# An antibody Fv against a hemerythrin HHE cation-binding protein

The binder covers a largely helical surface of a hemerythrin HHE cation-binding protein from Chromatiales, where exposed hydrophobic side chains lie among polar and charged ones. All structures and binding outcomes here are computed predictions, not assay results.

Target sequence: MQTIQDFFTHDHRDCDHRLADLETSVADKDWAAAENACVQFQHDLERHLQREETLLFPAIETFTGSSGGPTEVMRREHDQMRALLADVRDTLARQEVDACLGNIETLMTLIQLHNVKEEQILYPMADKHLSGQRDALMDQVRTLAPA

Starting Fv: VH: QVQLQESGPGLVAPSQSLSITCTVSGFSLTSYNVNWVRQPPGKGLEWLGMISTSGTAYYNSALKSRLSISKDNSKSQVFLKMNSLHTDDTARYYCARIFIASLAYWGQGTTVTVSS VL: DIVLTQSPASLSASVGETVTITCRASGNADGKVAWYQQKQGKSPQLLVYYSSYLEDGVPSRFSGSGSGTQYSLKINSLQPDDFGSYYCQHFDIKITFGGGTKLEIK

This is the structural model for those sequences.
């Protein structure tokens, strides 16, 4: 009986913790830990984005009858996250501490604002309007393997 | 059932601080933001701020310097603190839970009077 | 921050009439507008969310509409129970309320 809200909000917190671990490791100049944290963050972030882009957003778009509403904005912000993560990875590989921390802080800000919109608009909208499909949708979400 | 209940001091002197507790039930503070709204006697609604599921607080820009919002997830409590009270801060203070960009669930509110 | 200008500030109407309350946003609100009813001495009650969705238990004689910067709440066939104050609200992480409309039924 897990709601879309509860599951995806928890998934957001897991990604937040991964990114905080990465930030700490870079600040400490612990490059082995930073590389491990970056790999874990990238894996968890991409799995989260794929769960939304391939399962949740299409279900929302079906009941709204449009792909041009709030899910379009969220998909655009997902692409911005991927671009910023590439910048984080690039500066991490060069061990450029200040640039890497700057990129991490920019990414954190984008994710934080993005998550509030999903948690307080999209997820409760999905729980309300997809309630008959929720269990089947969430079974697919939980078993989705990262691409 | 989703419920919110405010508990506050009733009467507070000017220049002192206001502390109000919102106790929630029927939902988790890790899943939903909680917002604070006040209403002076005979006047409209004024949003004060909110605390996000992750614990980040956001404030009404005009009041930000005097406000602090925090929470204790394990106790299902949200806290509002306002410093440097004026008589204009006399109002009914509500906590409310978000639902699709709107506030579907409100407490009954608690009246705070700022007077010497 | 988006500013909401709500009009009229007060309105008198008879039972059975249809009234419309408007809410103008200072910038594009993207449909993230809600409407509340507040009766004397009570907490506000959500009527409409996300511009046009009716909250559960709200009579179908209430309807919301609008897009961009222009939003409205329409009340068909006013009933005595409809008197009170009405507020629009915008969400974009932060919340802004309109100034309110006092509806008095003759």
């Amino acid at each position: 009986m897990q709601t879309i809200q509860d599951f995806f909000t928890h998934d957001h917190r897991d990604c937040d913790h991964r990114l905080a671990d990465l930030e700490t490791s870079v600040a400490d100049k612990d490059w082995a830990a930073a590389e491990n944290a970056c790999v874990q963050f990238q894996h968890d972030l991409e799995r989260h984005l794929q769960r939304e882009e391939t399962l949740l957003f299409p279900a929302i778009e079906t009941f709204t009858g449009s792909s041009g509403g709030p899910t379009e904005v969220m998909r655009r912000e997902h692409d911005q996250m991927r671009a910023l993560l590439a910048d984080v990875r690039d500066t991490l590989a060069r061990q450029e501490v200040d640039a890497c921390l700057g990129n991490i802080e920019t990414l954190m800000t984008l994710i934080q604002l993005h998550n509030v919109k999903e948690e307080q608009i999209l997820y409760p909208m999905a729980d309300k309007h997809l309630s008959g499909q929720r269990d089947a949708l969430m079974d697919q979400v939980r078993t989705l393997a990262p691409a | 059932q989703v419920q919110l209940q405010e508990s506050g001091p009733g009467l507070v002197a000017p220049s002192q601080s206001l502390s109000i507790t919102c106790t929630v039930s029927g939902f988790s503070l890790t899943s939903y933001n909680v917002n604070w709204v006040r209403q002076p006697p005979g006047k409209g609604l004024e949003w004060l701020g909110m605390i996000s599921t992750s614990g980040t607080a956001y404030y009404n820009s005009a009041l930000k310097s005097r406000l602090s919002i925090s929470k204790d997830n394990s106790k299902s409590q949200v806290f509002l603190k306002m410093n440097s009270l004026h008589t204009d801060d006399t109002a009914r203070y509500y906590c409310a839970r978000i639902f699709i960009a709107s506030l579907a669930y409100w407490g009954q509110g608690t009246t705070v009077t700022v007077s010497s | 921050d988006i500013v909401l200008t709500q009009s009229p500030a007060s309105l008198s109407a008879s039972v059975g009439e249809t009234v419309t309350i408007t809410c103008r946003a200072s910038g594009n609100a993207d449909g993230k507008v809600a409407w509340y009813q507040q009766k004397q001495g009570k907490s506000p009650q959500l009527l409409v969310y996300y511009s046009s969705y009716l909250e559960d238990g709200v009579p179908s004689r209430f309807s919301g509409s609008g897009s961009g910067t222009q939003y409205s709440l329409k009340i068909n066939s006013l009933q005595p129970d409809d008197f009170g104050s009405y507020y629009c609200q915008h969400f974009d992480i932060k919340i802004t309320f309109g100034g309110g409309t006092k509806l008095e039924i003759k």

Binder residues are marked VH or VL and numbered sequentially along each chain, not by an antibody scheme. At the start, VH CDR-H3 makes backbone hydrogen bonds with target Q120, while VL runs alongside, from target V116 to H129. Each mutant is built on, and compared with, the best design so far: the incumbent.

## VH N33->T and I98->M

Problem: VH N33 (CDR-H1) and I98 (CDR-H3) both rest against target Q120, and N33 hydrogen-bonds to it. Do these swaps reduce predicted affinity?

Solution: No, predicted affinity rises greatly, and the mutant becomes the incumbent. VH T33 and M98 preserve the same contacts. A compact hydroxyl side chain or a flexible methionine may fit better, but the contacts do not explain the gain.

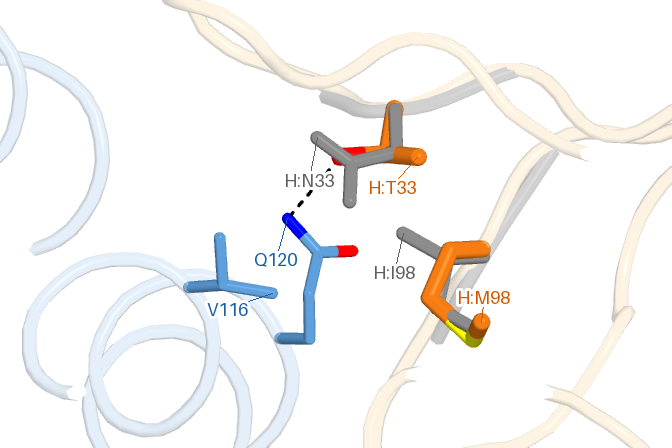
VH N33->T and I98->M near target V116 and Q120, with old side chains gray, new ones orange and target residues blue. Dashes in these pictures mark polar contacts in a single prediction; the discussion ignores those that don't recur across predictions.

## VH T33->F and F99->Y, VL K94->H

Problem: VH T33 bonds to target Q120, VH F99 (CDR-H3) lies on target P124 and K128, and VL K94 (CDR-L3) has no lasting contact. Do these swaps strengthen or weaken the modelled complex?

Solution: They weaken it sharply in the model. VH F33 reaches target V116 but cannot hydrogen-bond to Q120, a plausible cost. VH Y99 keeps only target P124, and VL H94 stays uninvolved.

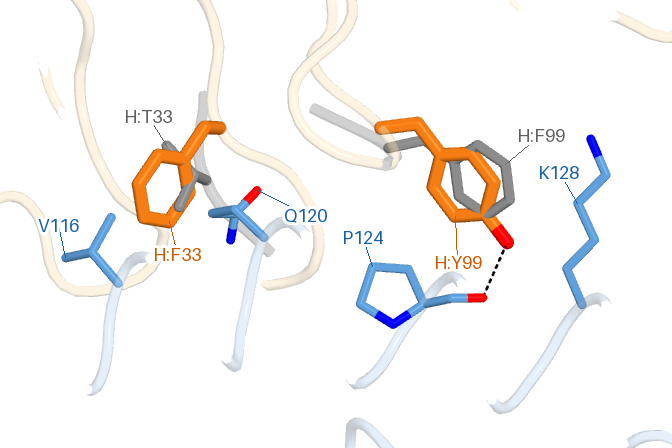
VH F99->Y and T33->F with target V116, Q120, P124 and K128.

## VH Y32->F, VL Y50->D and D56->P

Problem: VH Y32 (CDR-H1) touches target Q5. In CDR-L2, VL Y50 covers target M125 and VL D56 forms a salt bridge with target K128. Is the mutant a better, worse or equivalent predicted binder?

Solution: A far worse predicted binder, with no reliable placement on the target. Putting a carboxylate beside methionine and removing the lysine's charge partner are both plausible causes.

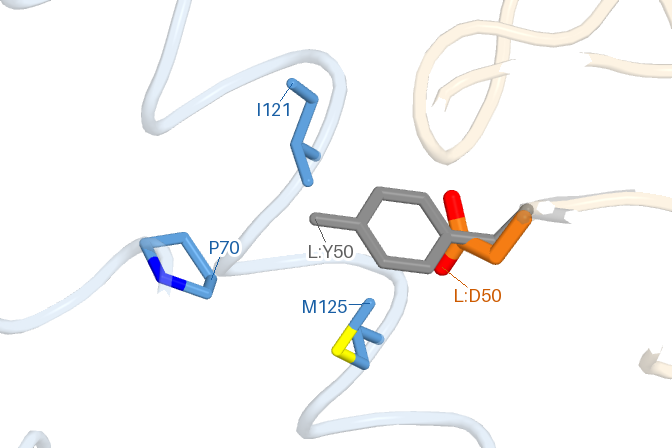
VL Y50->D, overlaid on the incumbent's pose, near target P70, I121 and M125.

## VH T56->I and I100->T, VL K32->L

Problem: VH T56 (CDR-H2) hydrogen-bonds to target Q112. VH I100 (CDR-H3) covers target P124 and M125, its backbone bonded to Q120. VL K32 (CDR-L1) leans on target I121. Any predicted binding penalty?

Solution: Yes, a heavy predicted penalty, and the binder's position becomes uncertain. Isoleucine cannot supply the side-chain hydrogen bond, and threonine brings polarity to a hydrophobic patch. Either could contribute.

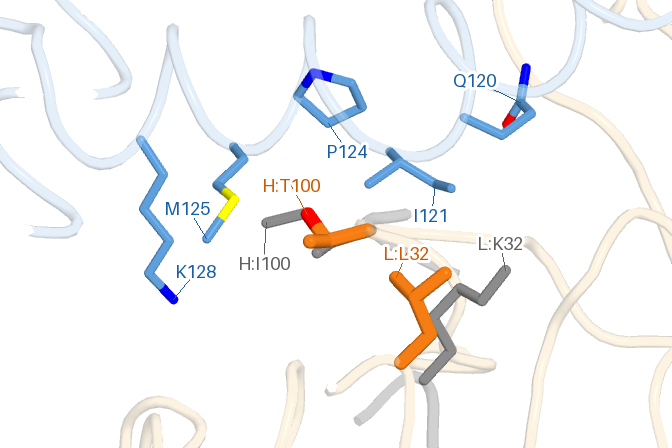
VH I100->T and VL K32->L with target Q120, I121, P124 and M125.

## VH Y32->M, T53->S and T56->G

Problem: VH Y32 touches target Q5, and VH T56 bonds to target Q112. VH T53 (CDR-H2) sits on target T9 and hydrogen-bonds to R13 and E119. Say what these swaps do to the computed interaction.

Solution: The computed interaction loosens greatly. VH M32 retains target Q5, and VH S53 keeps both hydrogen bonds but loses target T9. VH G56 has no stable contact. Trimming both threonines probably leaves CDR-H2 less snug and more flexible.

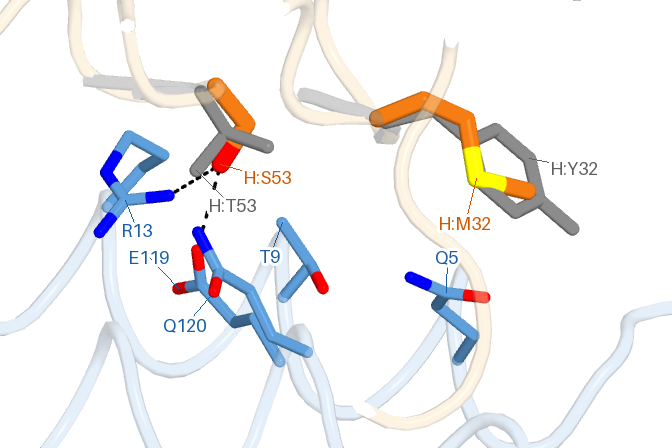
VH T53->S and Y32->M with target Q5, T9, R13 and E119.

## VL D30->Y, K32->V and Y53->F

Problem: In CDR-L1, VL D30 has no regular partner and VL K32 leans on target I121. VL Y53 (CDR-L2) meets target F63 and H129. What happens to the predicted strength of the complex?

Solution: Predicted strength rises greatly, and all three swaps enter the incumbent. VL Y30 lies on target G69 and V73 and hydrogen-bonds to R76. VL V32 adds target P70, and VL F53 adds target M125. Burying more nonpolar surface probably helps, even though VH CDR-H1 lets go of target Q5 and D6.

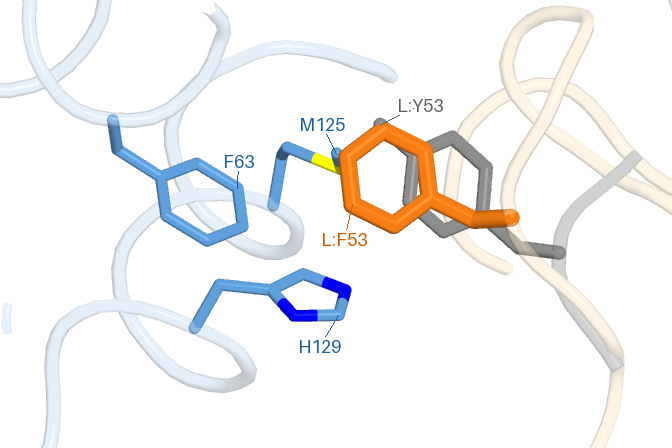
VL Y53->F with target F63, M125 and H129.

## VH I100->V, VL Y30->G and I93->L

Problem: VH I100 touches target P124, M125 and K128, and VL Y30 engages target G69, V73 and R76. VL I93 (CDR-L3) contacts target L113, V116 and K117. Do these swaps reduce predicted affinity?

Solution: Yes, predicted affinity falls steeply. VH V100 keeps its backbone bond and trades target K128 for I121, while VL L93 loses target K117. VL G30 gives up all the tyrosine's contacts, making the missing ring the leading suspect.

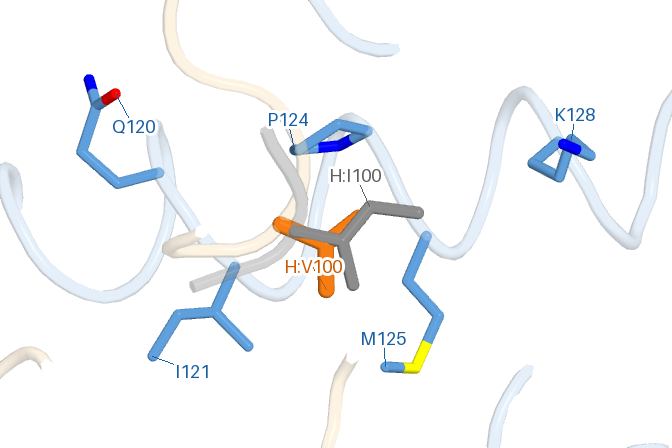
VH I100->V with target Q120, I121, P124, M125 and K128.

## VL Y30->W, Y50->R and I93->H

Problem: VL Y30 engages target G69, V73 and R76. VL Y50 now spans target T64, P70, I121 and M125, and VL I93 covers target L113, V116 and K117. Do these swaps strengthen or weaken the modelled complex?

Solution: They weaken the modelled complex severely, leaving no trustworthy pose. Arginine and histidine probably suit these largely nonpolar patches poorly, and tryptophan may crowd its site.

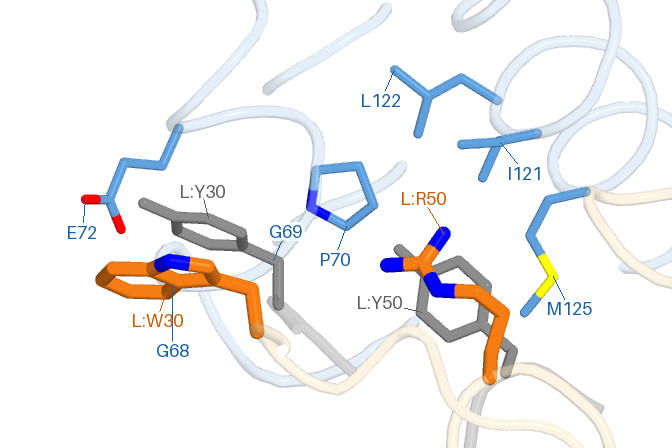
VL Y30->W and Y50->R, overlaid on the incumbent's pose, near target G69, P70, I121 and M125.

## VL Y30->Q, V32->L and F53->Y

Problem: VL Y30 engages target G69, V73 and R76, VL V32 touches target P70 and I121, and VL F53 meets target F63, M125 and H129. Is the mutant a better, worse or equivalent predicted binder?

Solution: A much worse predicted binder. VL Q30 only grazes target V73, VL L32 keeps just target I121, and VL Y53 just target H129. The thinner VL packing probably outweighs the return of VH contacts with target Q5.

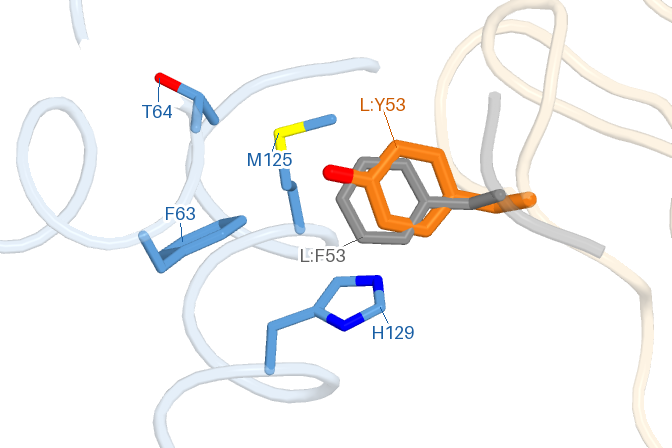
VL F53->Y with target F63, T64, M125 and H129.

## VH A104->D, VL G31->Y and I93->V

Problem: Neither VH A104 (CDR-H3) nor VL G31 (CDR-L1) holds a contact with the target. VL I93 covers target L113, V116 and K117. Any predicted binding penalty?

Solution: None; predicted binding improves, and this mutant takes over as incumbent. VL Y31 lies across target S66, G68 and G69 and hydrogen-bonds to S66. VL V93 keeps the isoleucine's partners, and VH D104 gains none. The tyrosine is the likeliest contributor, since a glycine-rich loop leaves backbone open to a flat ring, but no mutant tests it alone.

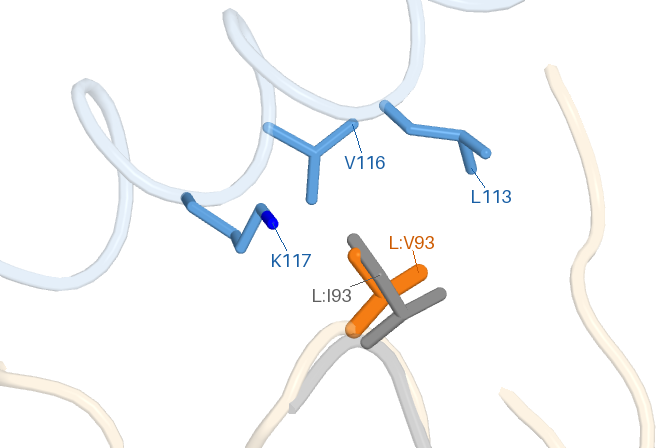
VL I93->V with target L113, V116 and K117.

## VH T33->Q, VL Y49->T and D56->Y

Problem: VH T33 bonds to target Q120. VL Y49, a framework residue, rests on target K128 and hydrogen-bonds to H129, while VL D56 pairs with that same lysine. Say what these swaps do to the computed interaction.

Solution: The computed interaction becomes much looser. VH Q33 still bonds to target Q120, but VL T49 and Y56 both disengage. VH F99 also slips off target K128, so a lost grip on this lysine may account for part of the drop.

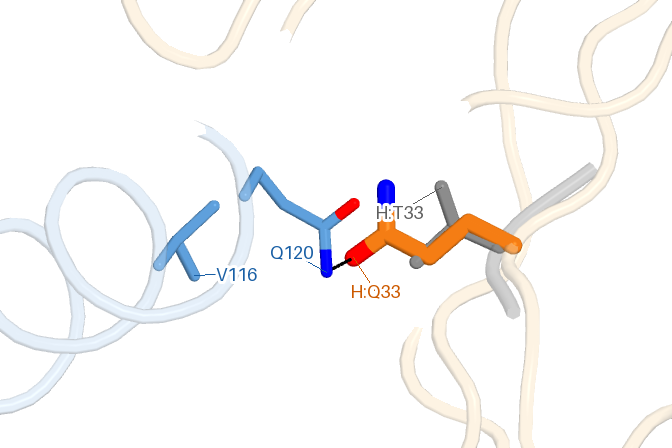
VH T33->Q with target V116 and Q120.

## VL Y49->S, F53->I and D56->Y

Problem: VL Y49 holds target K128 and H129, VL F53 meets target F63, M125 and H129, and VL D56 pairs with target K128. What happens to the predicted strength of the complex?

Solution: Predicted strength falls. VL S49 and Y56 make no lasting contact, and VL I53 merely brushes target H129. Ring shape and charge pairing seem to matter here. The drop is smaller than the previous mutant's, which the contacts do not explain.

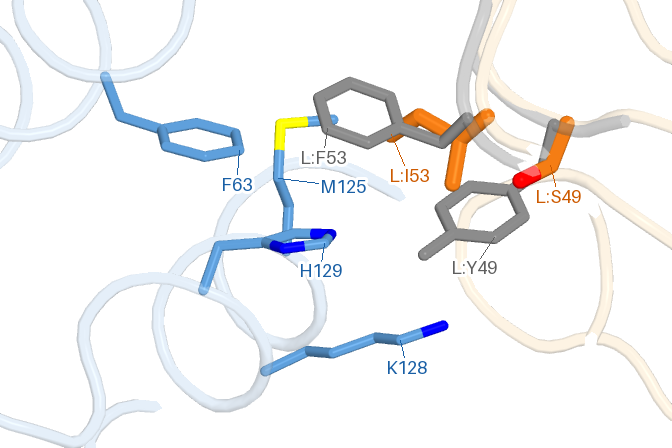
VL F53->I and Y49->S with target F63, M125, K128 and H129.

## VH Y58->F, VL Y50->L and D56->L

Problem: VH Y58 (CDR-H2) lies on target L113 and V116, VL Y50 spans target T64, P70 and M125, and VL D56 pairs with target K128. Do these swaps reduce predicted affinity?

Solution: Yes, predicted affinity decreases. VH F58 keeps its partners and adds target Q112, but VL L50 reaches only target M125 and VL L56 loses the salt bridge. Leucine at VL 50 seems more tolerable than the charged replacements, yet covers less than tyrosine.

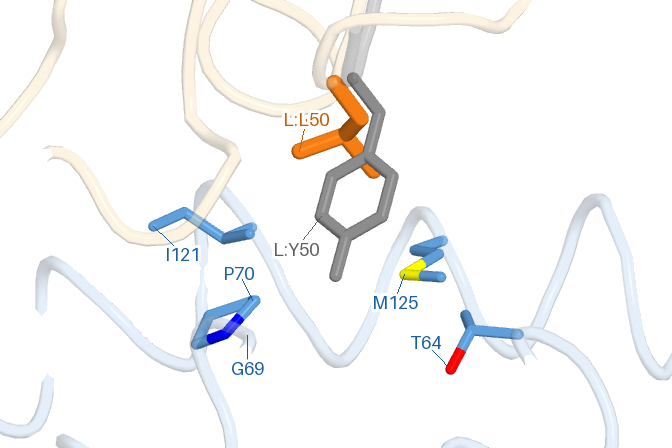
VL Y50->L with target T64, P70, I121 and M125.

## VL V32->T, Y49->W and F53->H

Problem: VL V32 touches target P70 and I121, VL Y49 holds target K128 and H129, and VL F53 meets target F63, M125 and H129. Do these swaps strengthen or weaken the modelled complex?

Solution: They weaken it greatly in the model. VL T32 loses target P70, and VL H53 keeps only target F63. VL W49 touches both old partners without the hydrogen bond, and VL D56 loses its salt bridge. Added polarity at VL 32 and 53, or bulk at VL 49, may unsettle the fit.

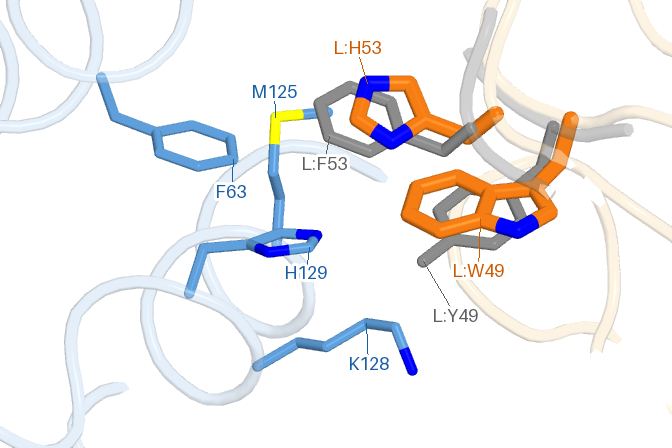
VL F53->H and Y49->W with target F63, M125, K128 and H129.

## What this target wants

The best design carries VH N33->T, I98->M and A104->D, with VL D30->Y, G31->Y, K32->V, Y53->F and I93->V. It is predicted to bind far better than the start, through a confidently modelled interface.

Final Fv: VH: QVQLQESGPGLVAPSQSLSITCTVSGFSLTSYTVNWVRQPPGKGLEWLGMISTSGTAYYNSALKSRLSISKDNSKSQVFLKMNSLHTDDTARYYCARMFIASLDYWGQGTTVTVSS VL: DIVLTQSPASLSASVGETVTITCRASGNAYYVVAWYQQKQGKSPQLLVYYSSFLEDGVPSRFSGSGSGTQYSLKINSLQPDDFGSYYCQHFDVKITFGGGTKLEIK

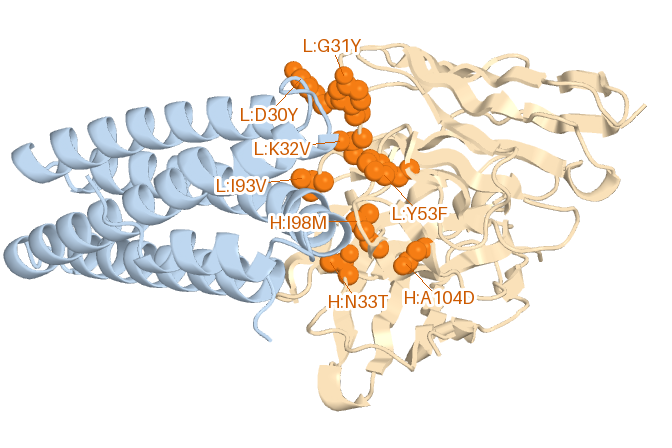
The whole final complex, with the target pale blue, the binder pale orange and side chains that differ from the start as orange spheres.

Because swaps always come in groups, single-position preferences are inferences. Around target Q120, the predictions favor a small hydrogen-bonding residue at VH 33, methionine at VH 98 and the backbone bonds of VH I100 and A101. Hydrophobic VH F99 and I100 cover target P124 beside them.

They favor tyrosines at VL 30 and 31 over the target's S66 to V73 stretch, and rings at VL Y50 and F53 around target M125. Compact nonpolar side chains suit VL 32, against target P70 and I121, and VL 93, against target L113 and V116. Target K128 is best served by an acid at VL 56, with VL Y49 alongside bonding to target H129.

The predictions argue against charge at VL 50, polar replacements on the hydrophobic patches, stripping away the VL rings or the VL D56 salt bridge, and trimming both VH T53 and T56. Contacts with target Q5 and D6 appear dispensable.